# An antibody Fv on the strands and loops of a DUF3024 protein

The surface this binder covers is a stretch of β-strands and the loops beside them, where aromatic side chains lie among polar and charged ones. It belongs to a bacterial DUF3024 domain-containing protein. The binder is an antibody Fv, with a heavy chain (HC) and a light chain (LC).

Target sequence: MQTIPDITDNETWIIRTTLRERYNQEVELQLADSEIRLRPSDRELSACPVWYWQWDGCHFVIFKTGDRNYRCQFFYKPYQQYGTGVYEYTDITECAVSLLQAQADHEAKERGDI

Starting Fv: VH: QVQLQESGPGLVKPSETLSLTCTVSGFPITRALWHWVRQAPGKGLEWLGVILVDRITFYNTPFTSRLTISVDTSKNQFSLKLSSVTAADTAVYYCARSYDDALDHWGQGTLVTVSS VL: EIVLTQSPDFQSVTPKEKVTITCRASQSIGTRLHWYQQKPDQSPKLLIKHASTLVSGIPSRFSGSGSGTDFTLTINSLEAEDAATYYCQQSYLYPHTFGQGTKLEIK

A model of the two together, with the target as the first chain:
Amino acid sequence: MQTIPDITDNETWIIRTTLRERYNQEVELQLADSEIRLRPSDRELSACPVWYWQWDGCHFVIFKTGDRNYRCQFFYKPYQQYGTGVYEYTDITECAVSLLQAQADHEAKERGDI
Amino acid sequence: QVQLQESGPGLVKPSETLSLTCTVSGFPITRALWHWVRQAPGKGLEWLGVILVDRITFYNTPFTSRLTISVDTSKNQFSLKLSSVTAADTAVYYCARSYDDALDHWGQGTLVTVSS
Amino acid sequence: EIVLTQSPDFQSVTPKEKVTITCRASQSIGTRLHWYQQKPDQSPKLLIKHASTLVSGIPSRFSGSGSGTDFTLTINSLEAEDAATYYCQQSYLYPHTFGQGTKLEIK
């Protein structure tokens, strides 16, 4: 049994559909691999599939960390990543929607709180 | 000031693995994206791949089966391994940084010749 | 994969002339297009980022313009040290790609 199963077509379709609804246009969703620490106590990194896209100067990443397990972040500069406040999701739709909402909230805060 | 320096063997035999290291000074490797680019003699620039945050990697399509880019944060270095090389892999290899989307710092380049 | 096509491939020019180099993308890339200069036996050097932003330390005779699919690098009064090969590069999608290059020589 795989520790981290492959990305499924359904997962990718859900993310792509969520992005199309958010942006009102198609966004090129790219697949990659990464190496991250799955558990805080792990001494070695684990290979994880990644969904990646860019929008308006922002980079978005969703990591598949297990069977129906996901982490996400967005960043503008490589040295400062932002999360949603949730360490790990078990629902890909909730992960994608929360990620987009967190980034939208970040943009609104930067505009209104300056 | 940010400086990048490629190092590795200049001669590699066909079918073996080309291995290069880029040493970064004056800037933490965790704070930018790191690329490999090559240029065959008399030819144009060819983008090979990049390593992002959390070791996310993208490779140019012809190289996805042969290319590995990795990073060693404790040494402030990143590396390239290209397996199963042929004479077509003879080139000058550059490492480069992207911080604001463009490749703003480049190493001096190192020539790797693939020959028996 | 996004293909960048530069024009011309080669140009021989007289000092003080205005030089225009074009780069055409196979699909819209917004302004994620960058220009590099490479002199013989040297590493490429970033001139223009994001289509039109002149990099600090680059002479003001260099300028860039364009968005979408059509981009232009202009050298308004060519100097002898501008003899080099020029490349455009897109950062819109991975894999990143370069144009084939435009070589400028001095008459």
């Amino acid at each position: 049994m795989q520790t981290i199963p492959d990305i499924t077509d359904n997962e990718t379709w859900i993310i792509r559909t969520t992005l199309r609804e958010r942006y009102n246009q198609e966004v090129e969703l790219q697949l990659a691999d990464s190496e991250i620490r799955l558990r805080p106590s792990d001494r070695e990194l684990s290979a994880c599939p990644v969904w990646y896209w860019q929008w308006d100067g922002c980079h978005f990443v969703i990591f598949k960390t297990g069977d129906r397990n996901y982490r996400c972040q967005f960043f503008y500069k490589p040295y400062q990543q932002y999360g949603t406040g949730v360490y790990e999701y078990t629902d890909i739709t909730e992960c994608a929607v929360s990620l987009l909402q967190a980034q939208a909230d970040h943009e609104a805060k930067e505009r209104g709180d300056i | 000031q940010v400086q990048l320096q490629e190092s590795g063997p200049g001669l590699v035999k066909p079918s073996e693995t080309l291995s290069l290291t880029c040493t970064v000074s004056g800037f933490p490797i965790t704070r930018a994206l790191w690329h490999w680019v090559r240029q065959a003699p008399g030819k144009g620039l060819e983008w090979l791949g990049v390593i992002l945050v959390d070791r996310i990697t993208f490779y140019n399509t012809p190289f996805t089966s042969r290319l590995t880019i990795s990073v060693d944060t404790s040494k402030n270095q990143f590396s390239l391994k290209l397996s199963s090389v042929t004479a077509a892999d003879t080139a000058v290899y550059y490492c480069a940084r992207s911080y604001d989307d463009a490749l703003d710092h480049w190493g001096q380049g190192t020539l790797v010749t693939v020959s028996s | 994969e996004i293909v960048l096509t530069q024009s011309p491939d080669f140009q021989s020019v007289t000092p003080k002339e205005k030089v225009t180099i074009t780069c055409r993308a196979s699909q819209s890339i917004g302004t994620r297009l960058h220009w590099y200069q490479q002199k013989p036996d040297q590493s490429p050097k970033l001139l223009i980022k994001h289509a039109s932003t002149l990099v600090s330390g680059i002479p003001s005779r260099f300028s860039g313009s364009g968005s979408g699919t059509d981009f232009t690098l202009t050298i308004n009064s060519l100097e002898a040290e501008d003899a080099a090969t020029y490349y455009c590069q897109q950062s819109y999608l991975y894999p990143h790609t370069f144009g084939q290059g435009t070589k400028l020589e001095i008459k």

All structures and binding effects described here are computed, and none has been measured. Numbering is sequential along each chain. Binder residues carry HC or LC, and residues without a prefix belong to the target.

In the starting model, CDR-H2 runs along the target strand carrying Asp33 and Glu35. CDR-H1 and CDR-H3 meet the loop of Lys77, Pro78 and Tyr79, while the LC reaches Glu28, Gln30, Tyr52 and Gln54. Each variant is built from, and compared with, the best design so far, called the incumbent.

## CDR-H2 and its surroundings

What does HC V53P do in CDR-H2? Predicted binding is stronger, and this variant becomes the incumbent. Proline rests against Phe75 and Pro78 just as valine does, so the contacts do not explain the gain. Its ring may hold the loop in a suitable shape while keeping a nonpolar surface.

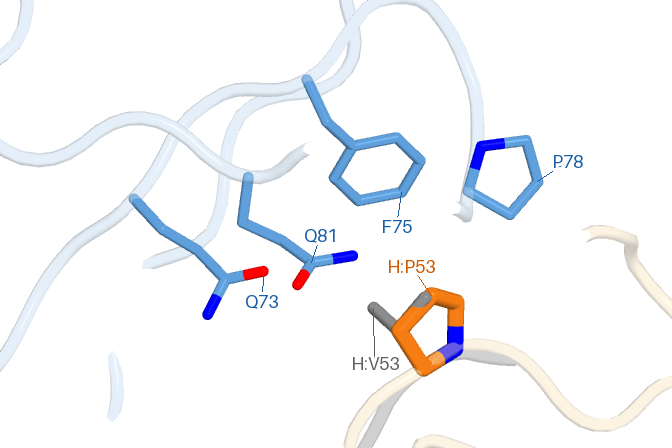
HC V53P is shown with the old side chain in gray, the new one in orange, and target residues Gln73, Phe75, Pro78 and Gln81 in blue. Here and below, any dashes link polar atoms that lie close in one sampled model; only those that persist from model to model count as bonds in the text.

How does HC I56K fare, further along the same loop? The calculation strongly disfavors it, so isoleucine stays. HC Ile56 lies against Ser34, Val50, Val61 and Phe63, whereas the lysine variant cannot be placed reliably. A charge is probably a poor match for this largely hydrophobic patch.

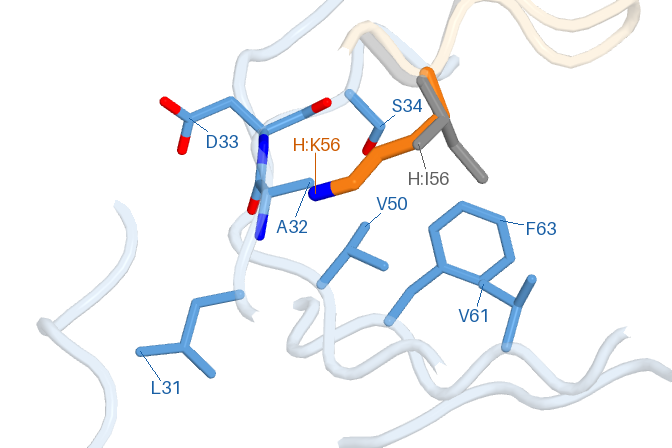
HC I56K is laid onto the incumbent's pose near target Ser34, Val50, Val61 and Phe63.

What happens when HC D54V trades an acid for a branched hydrocarbon? The modelled interaction gets much weaker, and the edit is dropped. Aspartate pairs its backbone with that of Glu35, touches Ile36 and Phe63, and hydrogen-bonds to Gln73. Valine keeps only Phe63 among these, and its backbone bonds to Ser34 instead. A polar side chain may help keep the two backbones aligned.

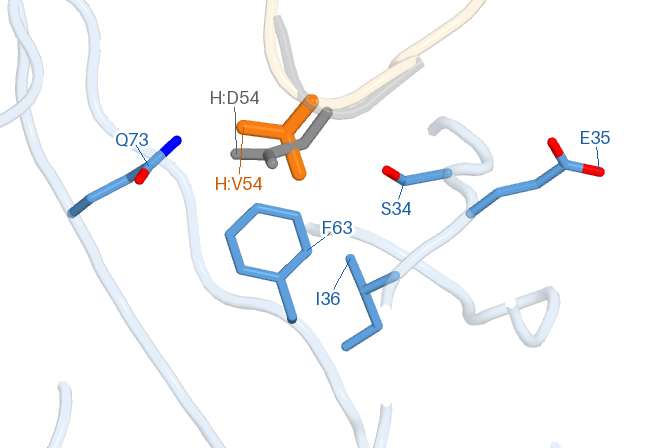
HC D54V appears with target Ser34, Glu35, Ile36, Phe63 and Gln73.

Over in CDR-H1, what is the effect of HC T30M? The edit is predicted to be tolerated, with no clear gain, and the incumbent stands. Threonine and methionine both merely graze Pro78 and Tyr79, so the extra length appears to find little to grip.

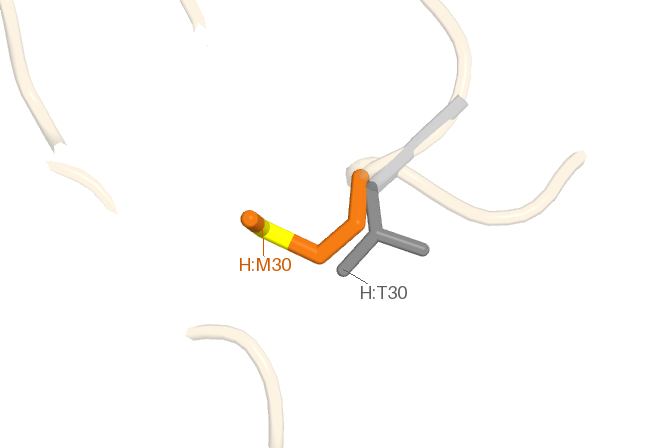
HC T30M is shown with no target residue close enough to draw.

Back in CDR-H2, what follows when HC F58L replaces a ring with an aliphatic chain? Predicted binding is far weaker, and phenylalanine is kept. Its ring covers Gln30, Ala32 and Tyr52, of which leucine reaches only Ala32. HC Asp54 also loses Ile36 and its backbone bond to Glu35, suggesting that the ring helps seat the whole loop.

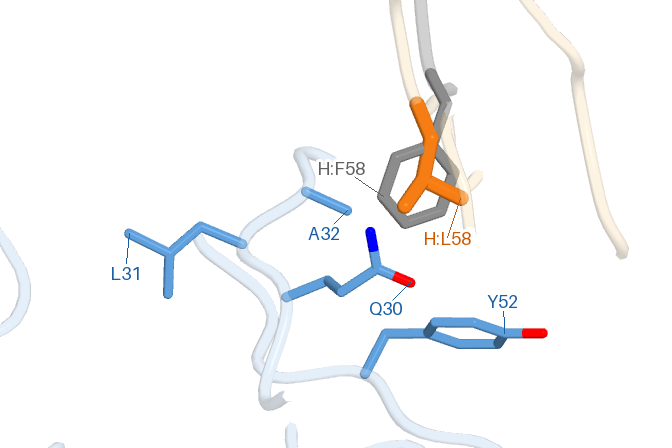
HC F58L is drawn beside target Gln30, Leu31, Ala32 and Tyr52.

How does HC P53A compare with the incumbent? It is far inferior by the score and is set aside. Alanine retains Pro78 but misses Phe75. Elsewhere, HC Asp54 leaves Ile36, and HC Asp100 loses its salt bridge to Lys77. A smaller, less constrained residue may let the binder shift.

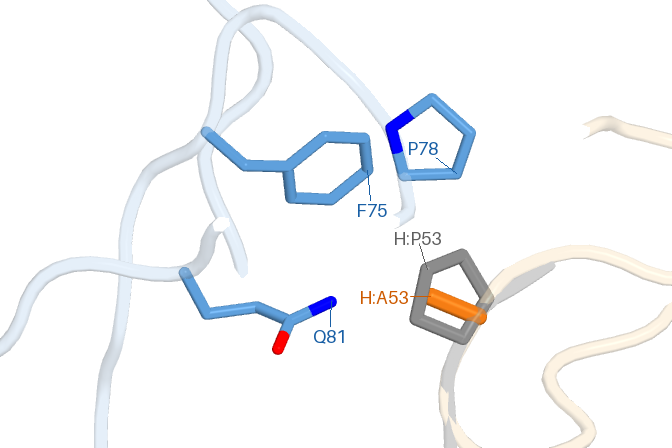
HC P53A is shown with target Phe75, Pro78 and Gln81.

And what of a polar amide there, through HC P53N? This is predicted to be severely damaging, so proline remains. The variant has no dependable bound pose to compare with proline's contacts on Phe75 and Pro78. Asparagine plausibly lacks both the rigidity and the nonpolar surface that suit this spot.

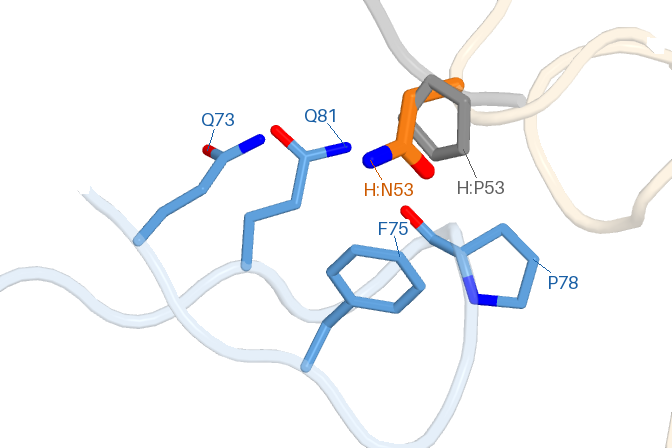
HC P53N appears with target Gln73, Phe75, Pro78 and Gln81.

What comes of HC T57N, where CDR-H2 lies against the target strand? The modelled interaction gets weaker, and threonine is retained. Both residues make the same backbone-to-backbone hydrogen bond with Asp33, leaving the difference unexplained by contacts. Perhaps β-branched threonine better supports an extended backbone.

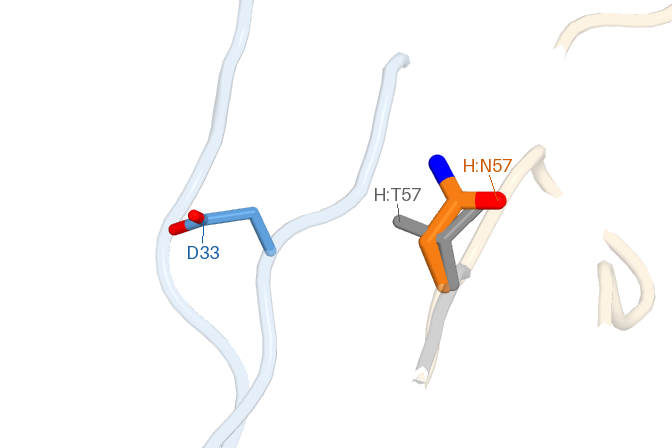
HC T57N is drawn next to target Asp33.

What if HC D54N turns the acid into an amide? The calculation favors this variant, which becomes the incumbent. The contacts are unchanged: backbone pairing with Glu35, packing against Ile36 and Phe63, and a hydrogen bond to Gln73. The gain may come from removing a negative charge near Glu35 and hydrophobic groups while keeping the shape and polarity that valine lacks.

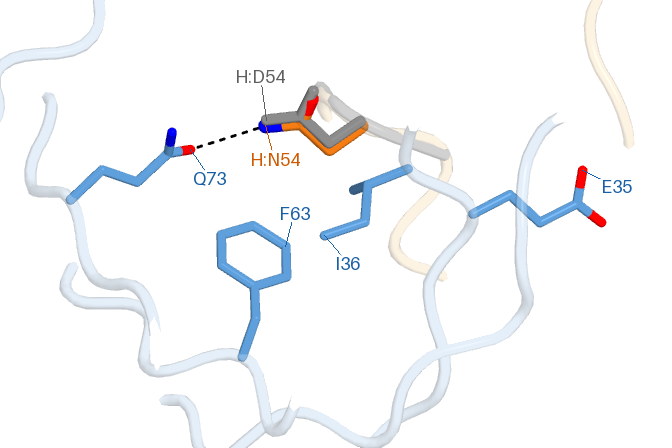
HC D54N is shown among target Glu35, Ile36, Phe63 and Gln73.

## CDR-L3 and the residues facing Pro78

What does a larger ring in CDR-L3, from LC H96W, do? Predicted binding is about the same, and histidine stays. Neither side chain holds a lasting contact with the target, which fits the lack of effect.

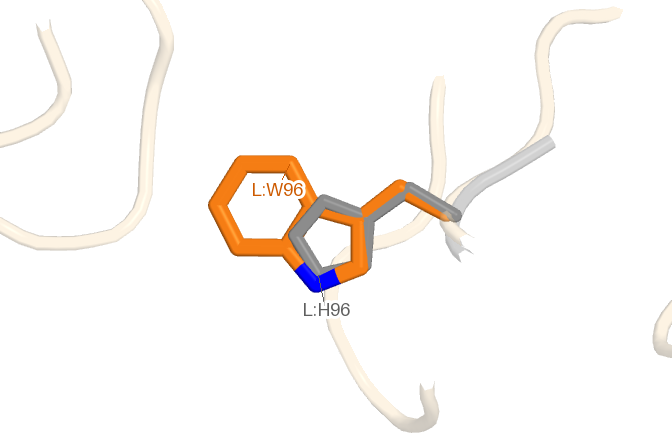
LC H96W is shown with no target residue near enough to include.

How does the model respond to HC A32Y in CDR-H1? The variant is roughly level by the score and is not carried forward. Tyrosine, like alanine, only brushes Pro78. HC Tyr99 picks up a contact with Lys77, without evident benefit.

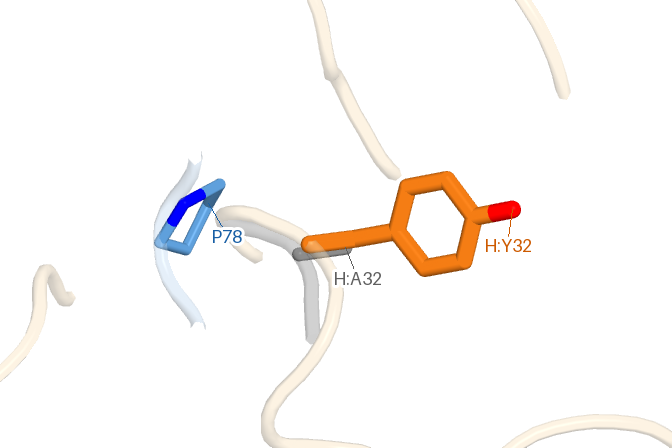
HC A32Y appears near target Pro78.

What results from HC P53D, which puts an acid in CDR-H2? Predicted binding is much weaker, and proline holds its place. Aspartate keeps Pro78, gives up Phe75, and both touches and hydrogen-bonds to Gln81, while LC Leu93 gains Gln30. As with alanine and asparagine, losing the rigid, nonpolar ring is a likely cost, and the new contacts do not repay it.

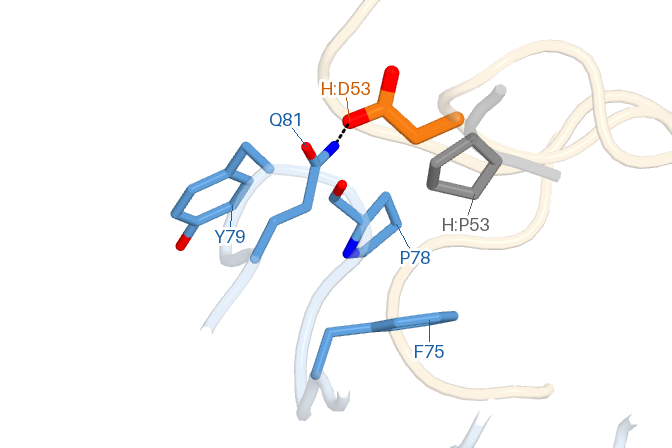
HC P53D is drawn with target Phe75, Pro78, Tyr79 and Gln81.

What happens when HC L33G removes a side chain from CDR-H1? The edit is predicted to be advantageous and joins the incumbent. Leucine presses against Pro78, which glycine hardly reaches. Elsewhere, HC Tyr99 gains packing against Lys77, HC Asp101 hydrogen-bonds to His59, and the backbone of LC Ser91 bonds to Gln54.

In exchange, HC Pro53 loses Phe75, HC Ile56 loses Val50, and HC Phe58 loses Gln30. Removing the leucine may let the Fv settle toward CDR-H3 and the LC. The result also suggests that proline's value goes beyond touching Phe75.

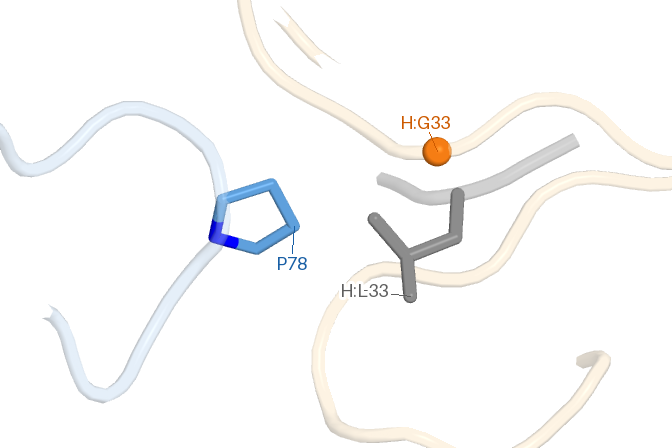
HC L33G is shown beside target Pro78.

## CDR-H3 and the end of CDR-H2

How does HC Y99M fare in CDR-H3? The modelled interaction is essentially unchanged, so tyrosine stays. Methionine keeps the contact with Tyr79 but not the one with Lys77. LC Arg32 gains a hydrogen bond to Gln54, which may offset that loss.

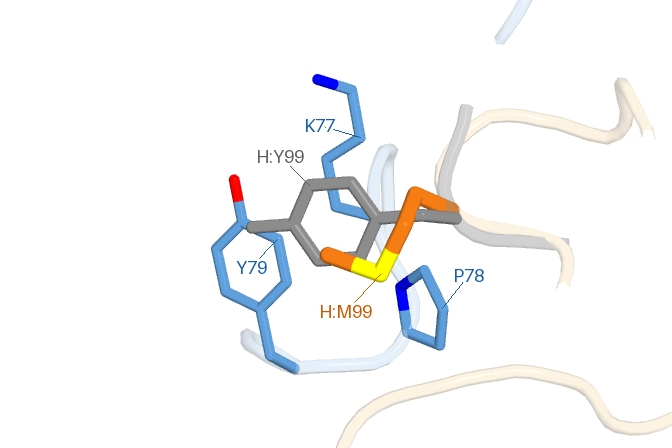
HC Y99M appears with target Lys77, Pro78 and Tyr79.

What does methionine do in CDR-H2, as HC F58M? The calculation heavily disfavors it, and the incumbent is unchanged. Like leucine, it keeps Ala32 and loses Tyr52. HC Asn54 slips off Ile36 and Phe63, and its backbone bond moves from Glu35 to Ser34. A new salt bridge from HC Arg55 to Glu35 does not compensate. Both replacements point to a need for the aromatic ring against Tyr52.

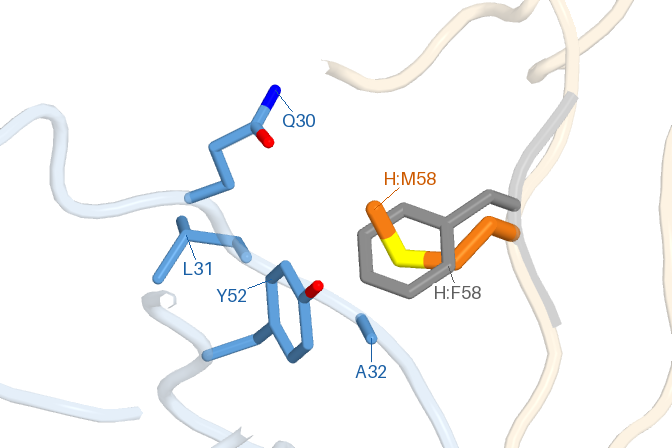
HC F58M is drawn with target Gln30, Leu31, Ala32 and Tyr52.

What is the effect of HC D100Y, which swaps a CDR-H3 charge for a ring? Predicted binding becomes far weaker, and aspartate is kept. The salt bridge to Lys77 disappears, and tyrosine only skims Tyr76. HC Asn54 again loses Glu35, Ile36 and Phe63, with both it and HC Arg55 making backbone bonds to Ser34, while HC Pro53 meets Tyr79. The charge pair may therefore help position the entire Fv, though tyrosine's bulk could also contribute.

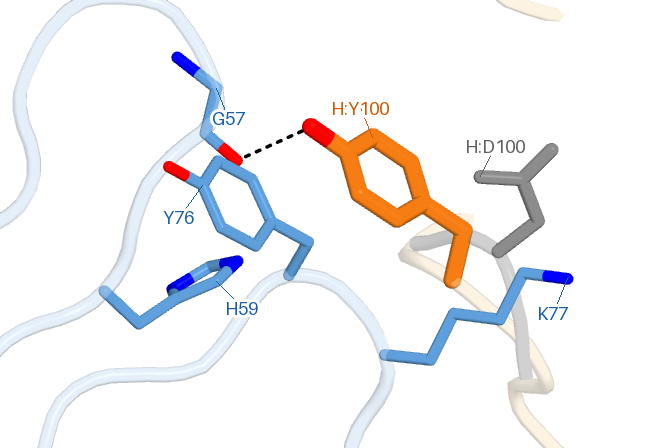
HC D100Y is shown near target Gly57, His59, Tyr76 and Lys77.

And how does HC D101G, next door, turn out? By the score it is far inferior, so this aspartate also stays. Its hydrogen bond to His59 is lost, and glycine makes no stable contact. HC Tyr99 leaves Lys77, and HC Asn54 loses Ile36 and its pairing with Glu35. HC Asn54 and HC Arg55 make backbone bonds to Ser34, and HC Ile56 regains Val50. The missing bond, a more flexible loop, or both may unsettle the fit.

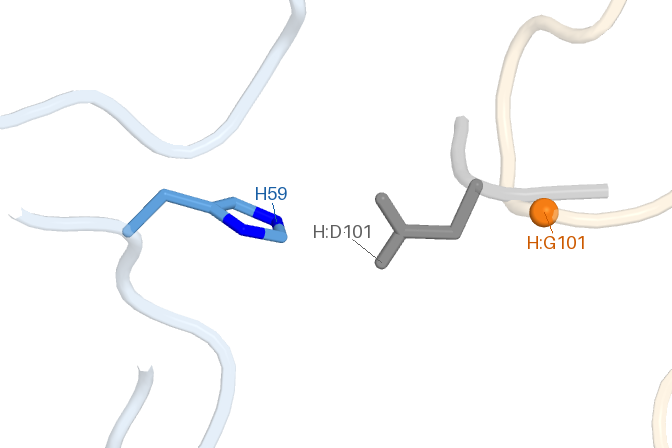
HC D101G appears beside target His59.

## The whole interface

The best design of the series carries HC L33G + V53P + D54N. Its predicted binding is far stronger than that of the starting Fv, and its interface is modelled with confidence.

Final Fv: VH: QVQLQESGPGLVKPSETLSLTCTVSGFPITRAGWHWVRQAPGKGLEWLGVILPNRITFYNTPFTSRLTISVDTSKNQFSLKLSSVTAADTAVYYCARSYDDALDHWGQGTLVTVSS VL: EIVLTQSPDFQSVTPKEKVTITCRASQSIGTRLHWYQQKPDQSPKLLIKHASTLVSGIPSRFSGSGSGTDFTLTINSLEAEDAATYYCQQSYLYPHTFGQGTKLEIK

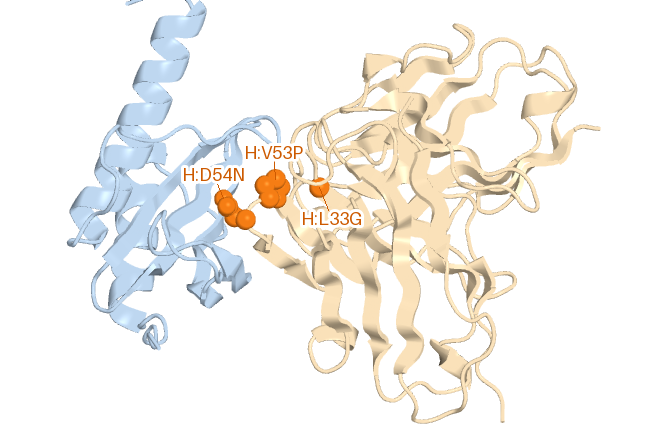
The final complex is shown with the target in pale blue, the binder in pale orange, and the side chains that differ from the start as orange spheres.

So what does this target want from a binder? The predictions favor a CDR-H2 that pairs with the target strand, with HC Asn54 bonded backbone to backbone with Glu35, and HC Thr57 likewise with Asp33. They prefer a neutral amide at HC 54 and threonine over asparagine at HC 57. Around these sit a rigid proline at HC 53 against Pro78, a hydrophobic side chain at HC 56 against Phe63, and an aromatic ring at HC 58 against Ala32 and Tyr52.

Beyond that loop, the calculations favor aspartates at HC 100 and HC 101, facing Lys77 and His59, and glycine over leucine at HC 33. CDR-L3 completes the modelled interface with backbone bonds to Gln54 and Gln30 and packing against Glu28 and Tyr52. HC 30, HC 32, HC 99 and LC 96 each tolerate the one replacement tried.

The predictions argue against lysine at HC 56, valine at HC 54, small or polar replacements for HC Pro53, nonaromatic side chains at HC 58, and removal of either of those CDR-H3 aspartates. Several strongly disfavored variants gain contacts while losing the backbone pairing with Glu35, so a new contact is best judged by what happens to the rest of the interface.